Q: The target is a putative pre-16S rRNA nuclease from Fibrobacterota: MKYLCIDFGERRVGLAVGDSELRFAFPRETIDRQIQDLWSRLAEIVTNEKIDSFVVGMPFHPDGRKDGKNIVVEAFIEELKEHFPEKSIFTQDESYSSVQALQQTSYMSRKKKKDKGIVDRAAAAIILQNWLDGNI

The starting binder is a nanobody: EVQLVESGGGLVQPGGSLTLSCAASGSTFSKLQMAWYRQAPGKKRELVAGINIYGIIRYMDSVKGRFTISRDNAKNSVYLQMNSLRAEDTAVYYCAAFDFTPDGESTYWGQGTLVTVSS

This is the structural model for those sequences.
Amino acid sequence: MKYLCIDFGERRVGLAVGDSELRFAFPRETIDRQIQDLWSRLAEIVTNEKIDSFVVGMPFHPDGRKDGKNIVVEAFIEELKEHFPEKSIFTQDESYSSVQALQQTSYMSRKKKKDKGIVDRAAAAIILQNWLDGNI
Amino acid sequence: EVQLVESGGGLVQPGGSLTLSCAASGSTFSKLQMAWYRQAPGKKRELVAGINIYGIIRYMDSVKGRFTISRDNAKNSVYLQMNSLRAEDTAVYYCAAFDFTPDGESTYWGQGTLVTVSS
């Protein structure tokens, strides 16, 4: 079973891939929506990597309150269902993924740190790894 | 096509150390995500440690602080330094390489090297 994890943002979308047999998540790429069409690129990735299911990062609030990111991600999930109606979509708590991604990338050179997409796809890999660890 | 050759396995006493090496050939090594897996008799193969093309590292919980993965792109090699070895670390250790380029994905495995931790 192969998974594509999506750390959705309105500008940058971080992606990671993994599978249930290997149980290891890999940062894949960051889609900048100002540069390329999200849906065309997602369709290419899903086909080329033979993705069976999606995992979408969702912020968790302990008090059950929804914020603007929750609303944006929920709308994205509805669009994702429309584009890939035969694929399963799972959600995963991402509350600490950006902090963990910053910690894991802190050793990188200043040149690599200027690639803002590194943190986004590292966060997607953390989200997917947590999903694989909890559900597989 | 990628070929992986592991070395460095052997018999070691509890508390001892070993360094595993994996040499890769047949592709551009800097584009490969590398990992070590292990399989004990009667157990499922499990991820021990991984390192991606950006140098981001992940360990299984039971080896954190004891094992260190590293890669040397100039030597096309990945290493696993294993310290404070325990009996439960006894397994066949496999090097794995992952090529997730846009034109497809491939997973490559080495033949494995046996590590035995025994008093």

How does it sit on the target?

A: Every structure and outcome here comes from computation, with nothing measured in a lab. Numbering runs sequentially along each chain, without an antibody scheme.

The nanobody gathers around a hydrophobic patch formed by target L22, F24 and F26. Framework residues Y37 and W109 meet L22, while binder A35, L47 and R58 lie against F24. Q33 in CDR1 joins F98 and F100 in CDR3 on F26. In CDR2, N52 touches target P27, and Y54 and I56 reach toward a neighboring helical region.

Q: What happens with Q to W at position 33?

A: The mutant ranks lower than the starting design, which remains the reference. Glutamine rests against target F26, but with tryptophan the binder cannot be placed reliably. The large indole ring probably needs more room than this site offers.

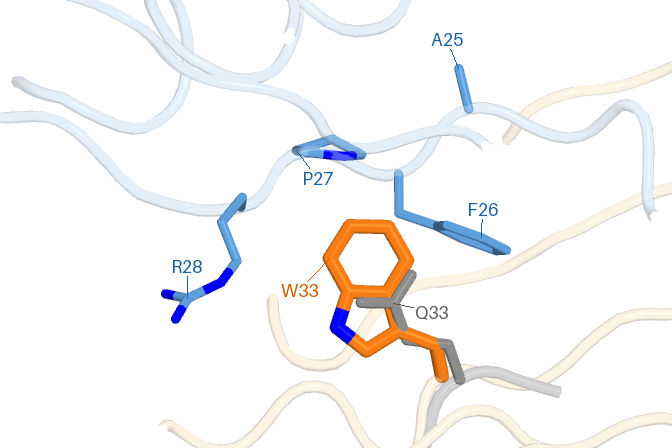
Q to W at binder position 33, with the old side chain gray, the new one orange, and target A25, F26, P27 and R28 blue. These views use one predicted model apiece and draw its polar contacts as dashes; the text follows the consensus of the predictions, so the two can differ.

Q: And Y to N at position 54?

A: Predicted binding is reduced. This CDR2 tyrosine lies against target M108 and R121 and hydrogen-bonds to R121, whereas the mutant has no dependable pose. Asparagine can also form hydrogen bonds, but likely lacks the reach and broad surface of the ring.

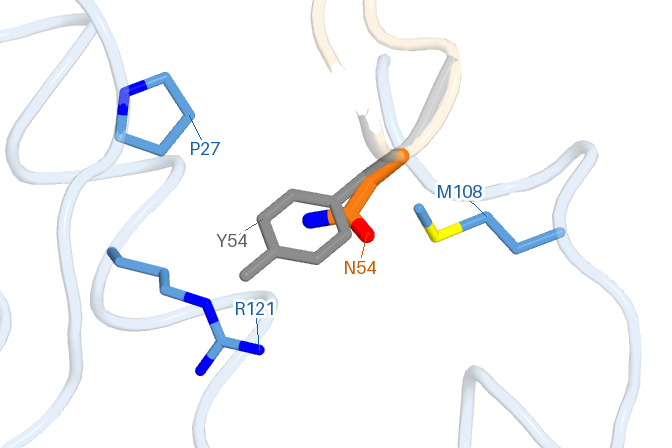
Y to N at position 54, with the mutant overlaid on the reference pose near target P27, M108 and R121.

Q: What about A to Q at position 35 together with F to I at position 98?

A: The pair is expected to hurt. In the reference, A35 in CDR1 touches target F24, and F98 spans target L22 and F26. The mutant's placement is uncertain. Glutamine may crowd a nonpolar site and isoleucine may cover less of the patch, but their effects cannot be separated.

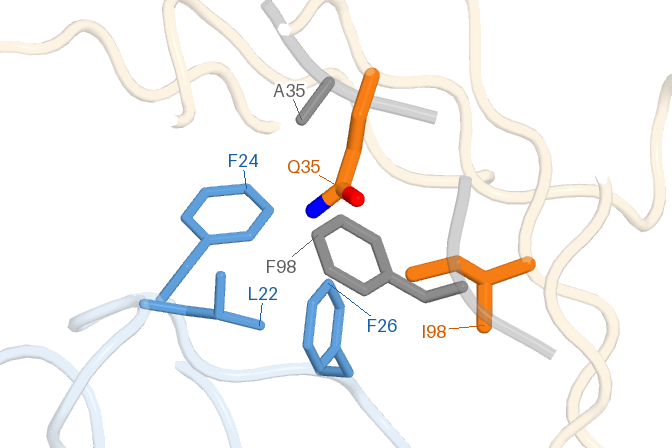
A to Q at position 35 and F to I at position 98, beside target L22, F24 and F26.

Q: How does Q to S at position 33 fare?

A: It ranks higher and becomes the reference. Serine keeps the contact with target F26, and binder Y54 gains one with target P27. A plausible reading is that the shorter side chain lets the neighboring loop settle against the target.

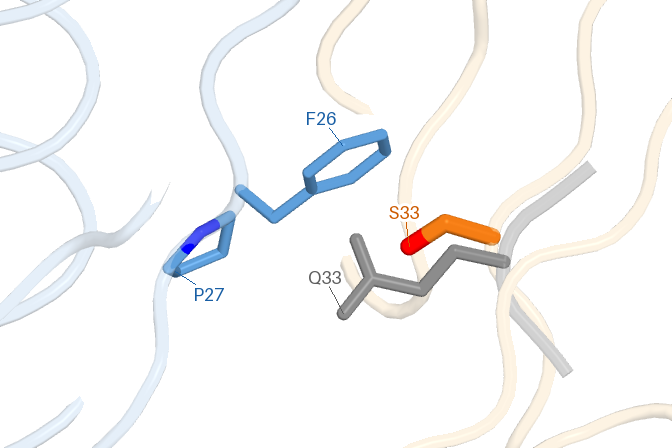
Q to S at position 33, next to target F26 and P27.

Q: What comes of Y to R at position 54 with R to P at position 58?

A: Together they are predicted to destabilize the complex. Y54 contacts target P27, I118 and R121, while R58 lies along target F24 and Q129 and forms a salt bridge with D133. No reliable arrangement emerges for the mutant. Arginine at 54 could repel R121, and proline cannot supply the salt bridge and may distort the backbone. Either change could be responsible.

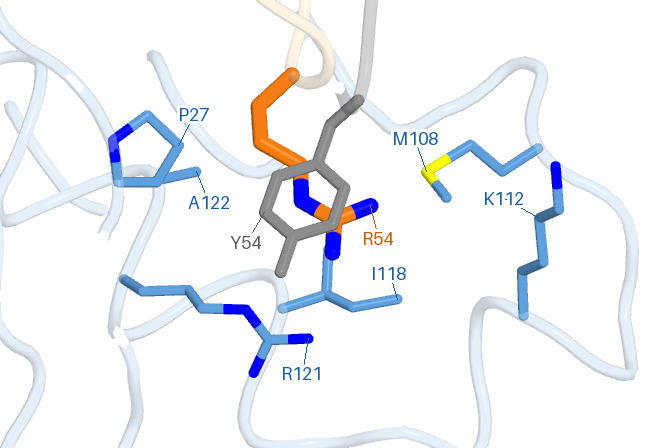
Y to R at position 54, among target residues including P27, M108, I118 and R121.

Q: And T to P at position 107?

A: This mutant ranks lower. The CDR3 threonine only grazes target L22, and proline makes no lasting contact. Elsewhere, binder F100 gains a backbone hydrogen bond to target R28, while binder E105 loses both a salt bridge to target K2 and an unfavorable approach to target E49. These mixed shifts do not clearly explain the result, though they suggest that proline reshapes the loop.

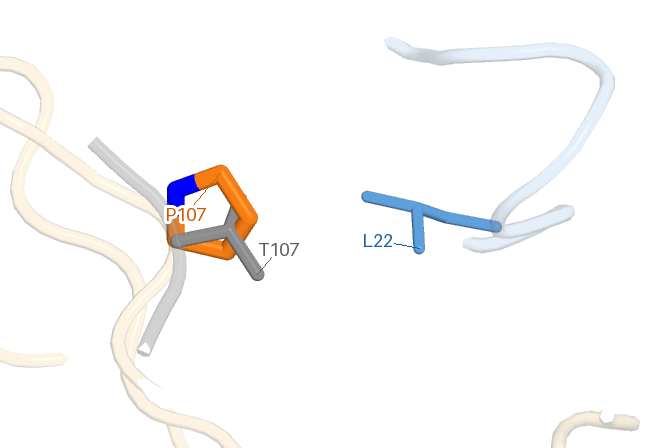
T to P at position 107, near target L22.

Q: What does D to Y at position 103 do?

A: Predicted binding is essentially unchanged, so the reference keeps aspartate. Either residue merely brushes target N48, which suggests that this part of CDR3 has little use for the charge or the ring.

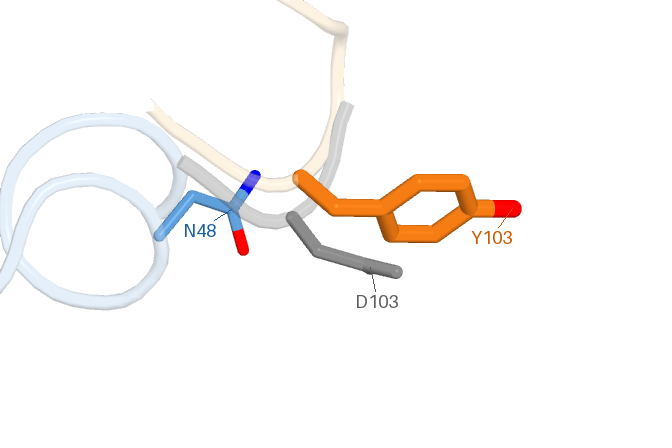
D to Y at position 103, beside target N48.

Q: How about T to R at position 101?

A: It ranks about level with the reference and is not kept. Threonine in CDR3 has a faint contact with target E49, while arginine makes a backbone hydrogen bond to target R28. The new bond brings no evident net benefit.

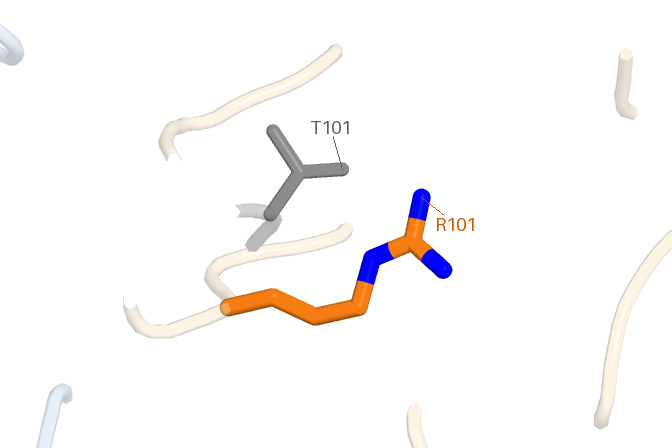
T to R at position 101, with the reference binder overlaid on the mutant's pose.

Q: And F to L at position 98?

A: Predicted binding is sharply reduced. Phenylalanine bridges target L22 and F26, and with leucine the binder has no well-defined placement. Leucine is hydrophobic too, so the size and flat shape of the ring appear to matter.

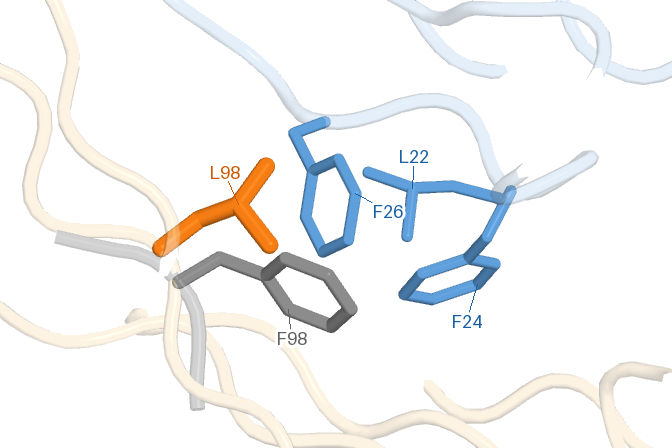
F to L at position 98, with target L22, F24 and F26.

Q: What follows from R to K at position 58 plus P to Y at position 102?

A: The mutant ranks far higher, and both changes enter the reference. Lysine preserves arginine's contacts with target F24 and Q129 and its salt bridge to D133. In CDR3, proline skims target N48, while tyrosine finds no steady partner. Binder I53 gains a contact with target P27.

These small differences hardly explain so large a gain. Lysine may fit better, or removing proline may relax CDR3, but neither can be credited alone.

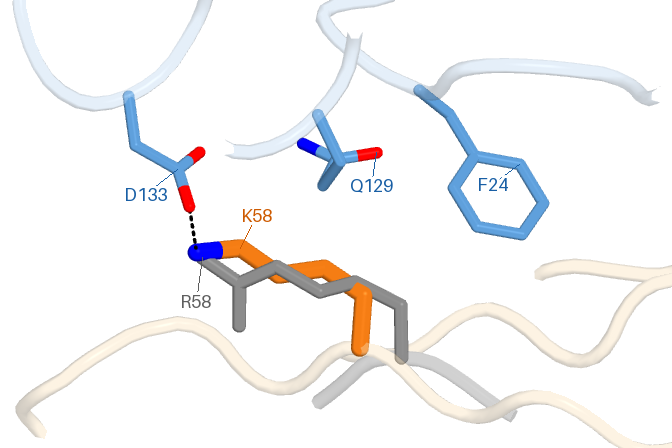
R to K at position 58, alongside target F24, Q129 and D133.

Q: What about N to M at position 52?

A: It is expected to hurt badly. Asparagine touches target P27, whereas methionine reaches target F24, A25, P27 and A125. Binder Y54 gains packing against target R121, but I53 loses its contact with P27. The longer side chain may push CDR2 out of position even as it touches more of the target.

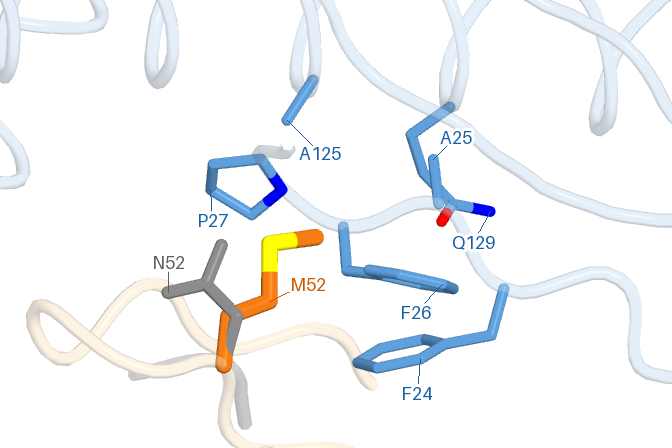
N to M at position 52, among target residues including F24, A25, P27 and A125.

Q: And S to G at position 33?

A: That ranks far lower. Serine sits against target F26, which glycine scarcely reaches. Binder F98 picks up target F24, while I53 loses target P27. Removing the side chain probably leaves a gap or makes CDR1 too flexible.

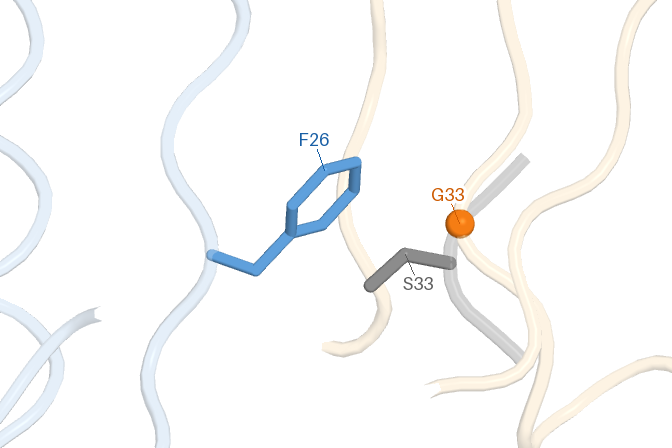
S to G at position 33, next to target F26.

Q: How does S to R at position 33 compare?

A: It is predicted to destabilize the complex severely. Serine's contact with target F26 gives way to an uncertain binding mode. As with tryptophan, bulk is a likely cause, and a positive charge may also sit poorly near target R28.

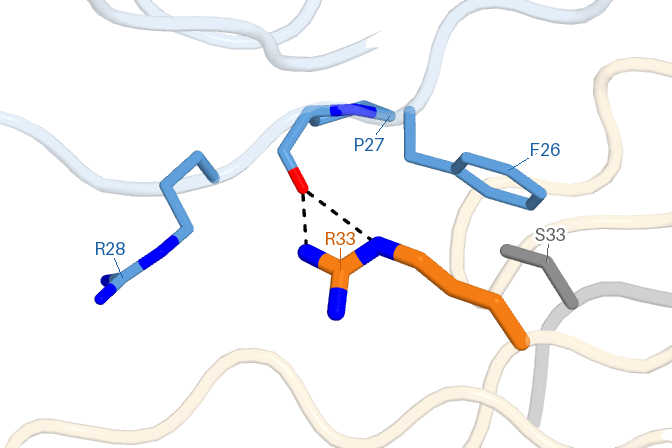
S to R at position 33, with target F26, P27 and R28.

Q: What happens with E to L at position 105?

A: Predicted binding is improved, and this mutant becomes the reference. The CDR3 glutamate forms a salt bridge with target K2. Leucine gives that up, settles against target F26 and makes a backbone hydrogen bond to target E49, which binder F100 now also touches. A nonpolar side chain seems to suit the edge of this patch, and removing a negative charge may ease the approach to E49.

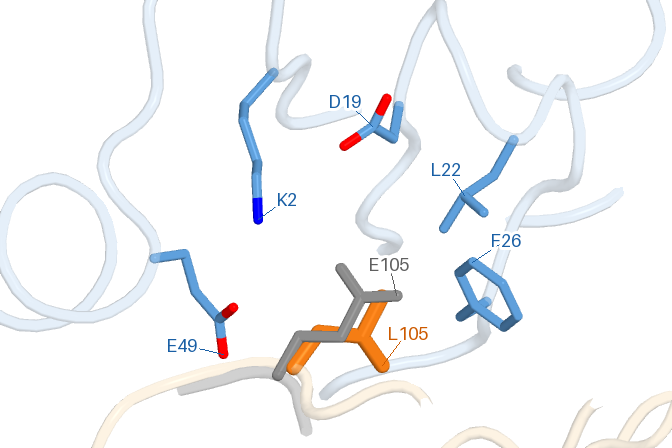
E to L at position 105, surrounded by target K2, D19, L22, F26 and E49.

Q: And Y to V at position 102?

A: The ranking hardly moves, and tyrosine stays. Both residues make only glancing contact with target N48. The ring therefore seems dispensable, though this leaves open whether the earlier gain comes from losing P102, introducing K58, or both.

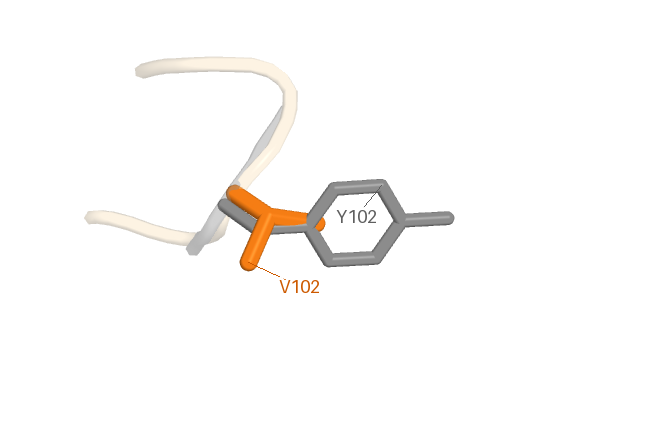
Y to V at binder position 102.

Q: What about S to F at position 33 with G to N at position 104?

A: Predicted binding is greatly reduced. Phenylalanine keeps serine's contact with target F26 and adds P27. In CDR3, glycine lightly touches target N48 and E49, and asparagine only E49. Binder D103 gains salt bridges to target R28 and R41 but also nears the negatively charged target E29. Crowding at 33 would fit the other bulky replacements, although losing glycine could also bend CDR3 unfavorably.

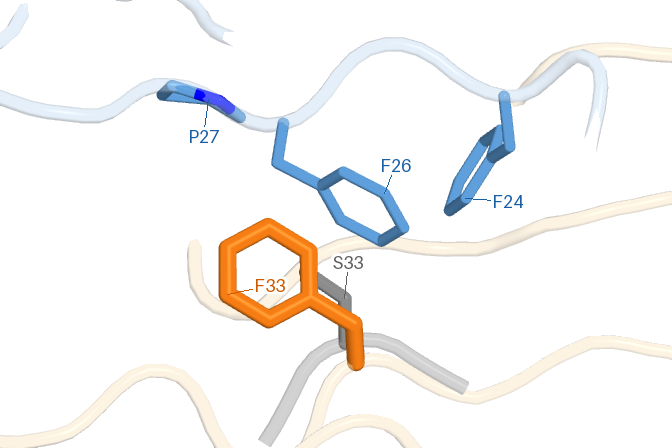
S to F at position 33, beside target F24, F26 and P27.

Q: And S to D at position 33 with F to L at position 98?

A: This pair ranks far lower. S33 and F98 both meet target F26, with F98 also covering L22, and the mutant cannot be positioned with confidence. Leucine at 98 is very unfavorable by itself in an earlier reference, so it could account for the drop. Aspartate may be costly beside a nonpolar ring, but its own effect is unknown.

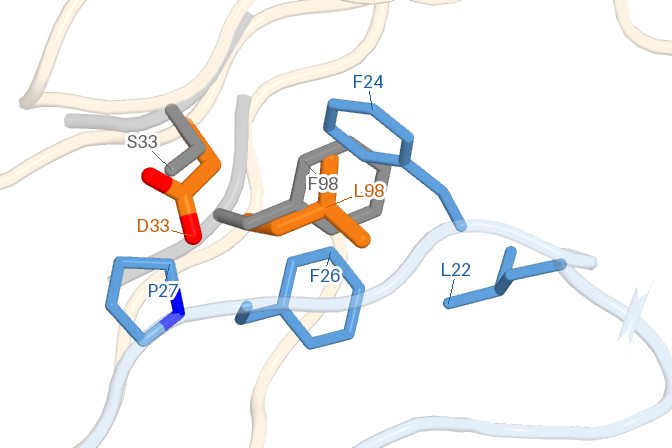
S to D at position 33 and F to L at position 98, near target L22, F24, F26 and P27.

Q: Which design ranks highest overall?

A: It carries Q to S at position 33, R to K at position 58, P to Y at position 102 and E to L at position 105. It ranks far higher than the start, and its interface is predicted with confidence. Its sequence is: EVQLVESGGGLVQPGGSLTLSCAASGSTFSKLSMAWYRQAPGKKRELVAGINIYGIIKYMDSVKGRFTISRDNAKNSVYLQMNSLRAEDTAVYYCAAFDFTYDGLSTYWGQGTLVTVSS

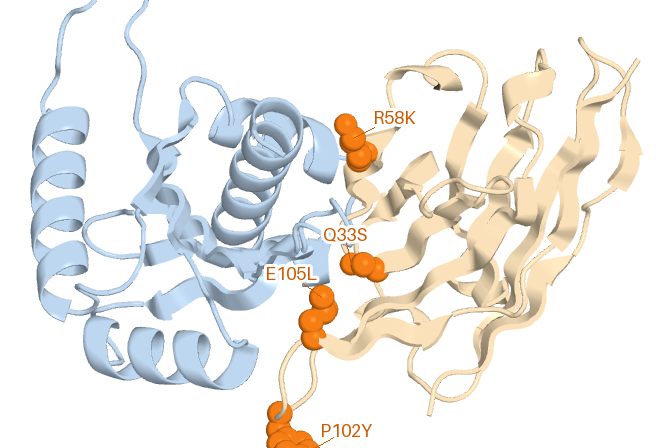
The whole final complex, with the target pale blue, the binder pale orange and the side chains that differ from the start as orange spheres.

Q: What does this target want from a binder?

A: The predictions favor close, largely nonpolar coverage of target L22, F24 and F26. Binder F98 is central, with its ring strongly preferred to leucine, while F100 and L105 extend the cover over F26. Framework Y37, L47 and W109 complete the patch, though no mutant probes them. At binder position 33, small, uncharged serine fares best.

In CDR2, the favored set is a compact N52 beside target P27, an aromatic Y54 that hydrogen-bonds to target R121, and a positive residue at 58 facing target D133. The top design uses lysine there, with the credit shared with the change at 102. Binder positions 101 to 103 appear more tolerant.

The predictions argue against glycine or bulky residues at binder position 33, methionine at 52, asparagine at 54, leucine at 98 and proline at 107. Extra contacts alone do not raise a design's rank, and side chains sized to fit around the hydrophobic patch appear to matter more.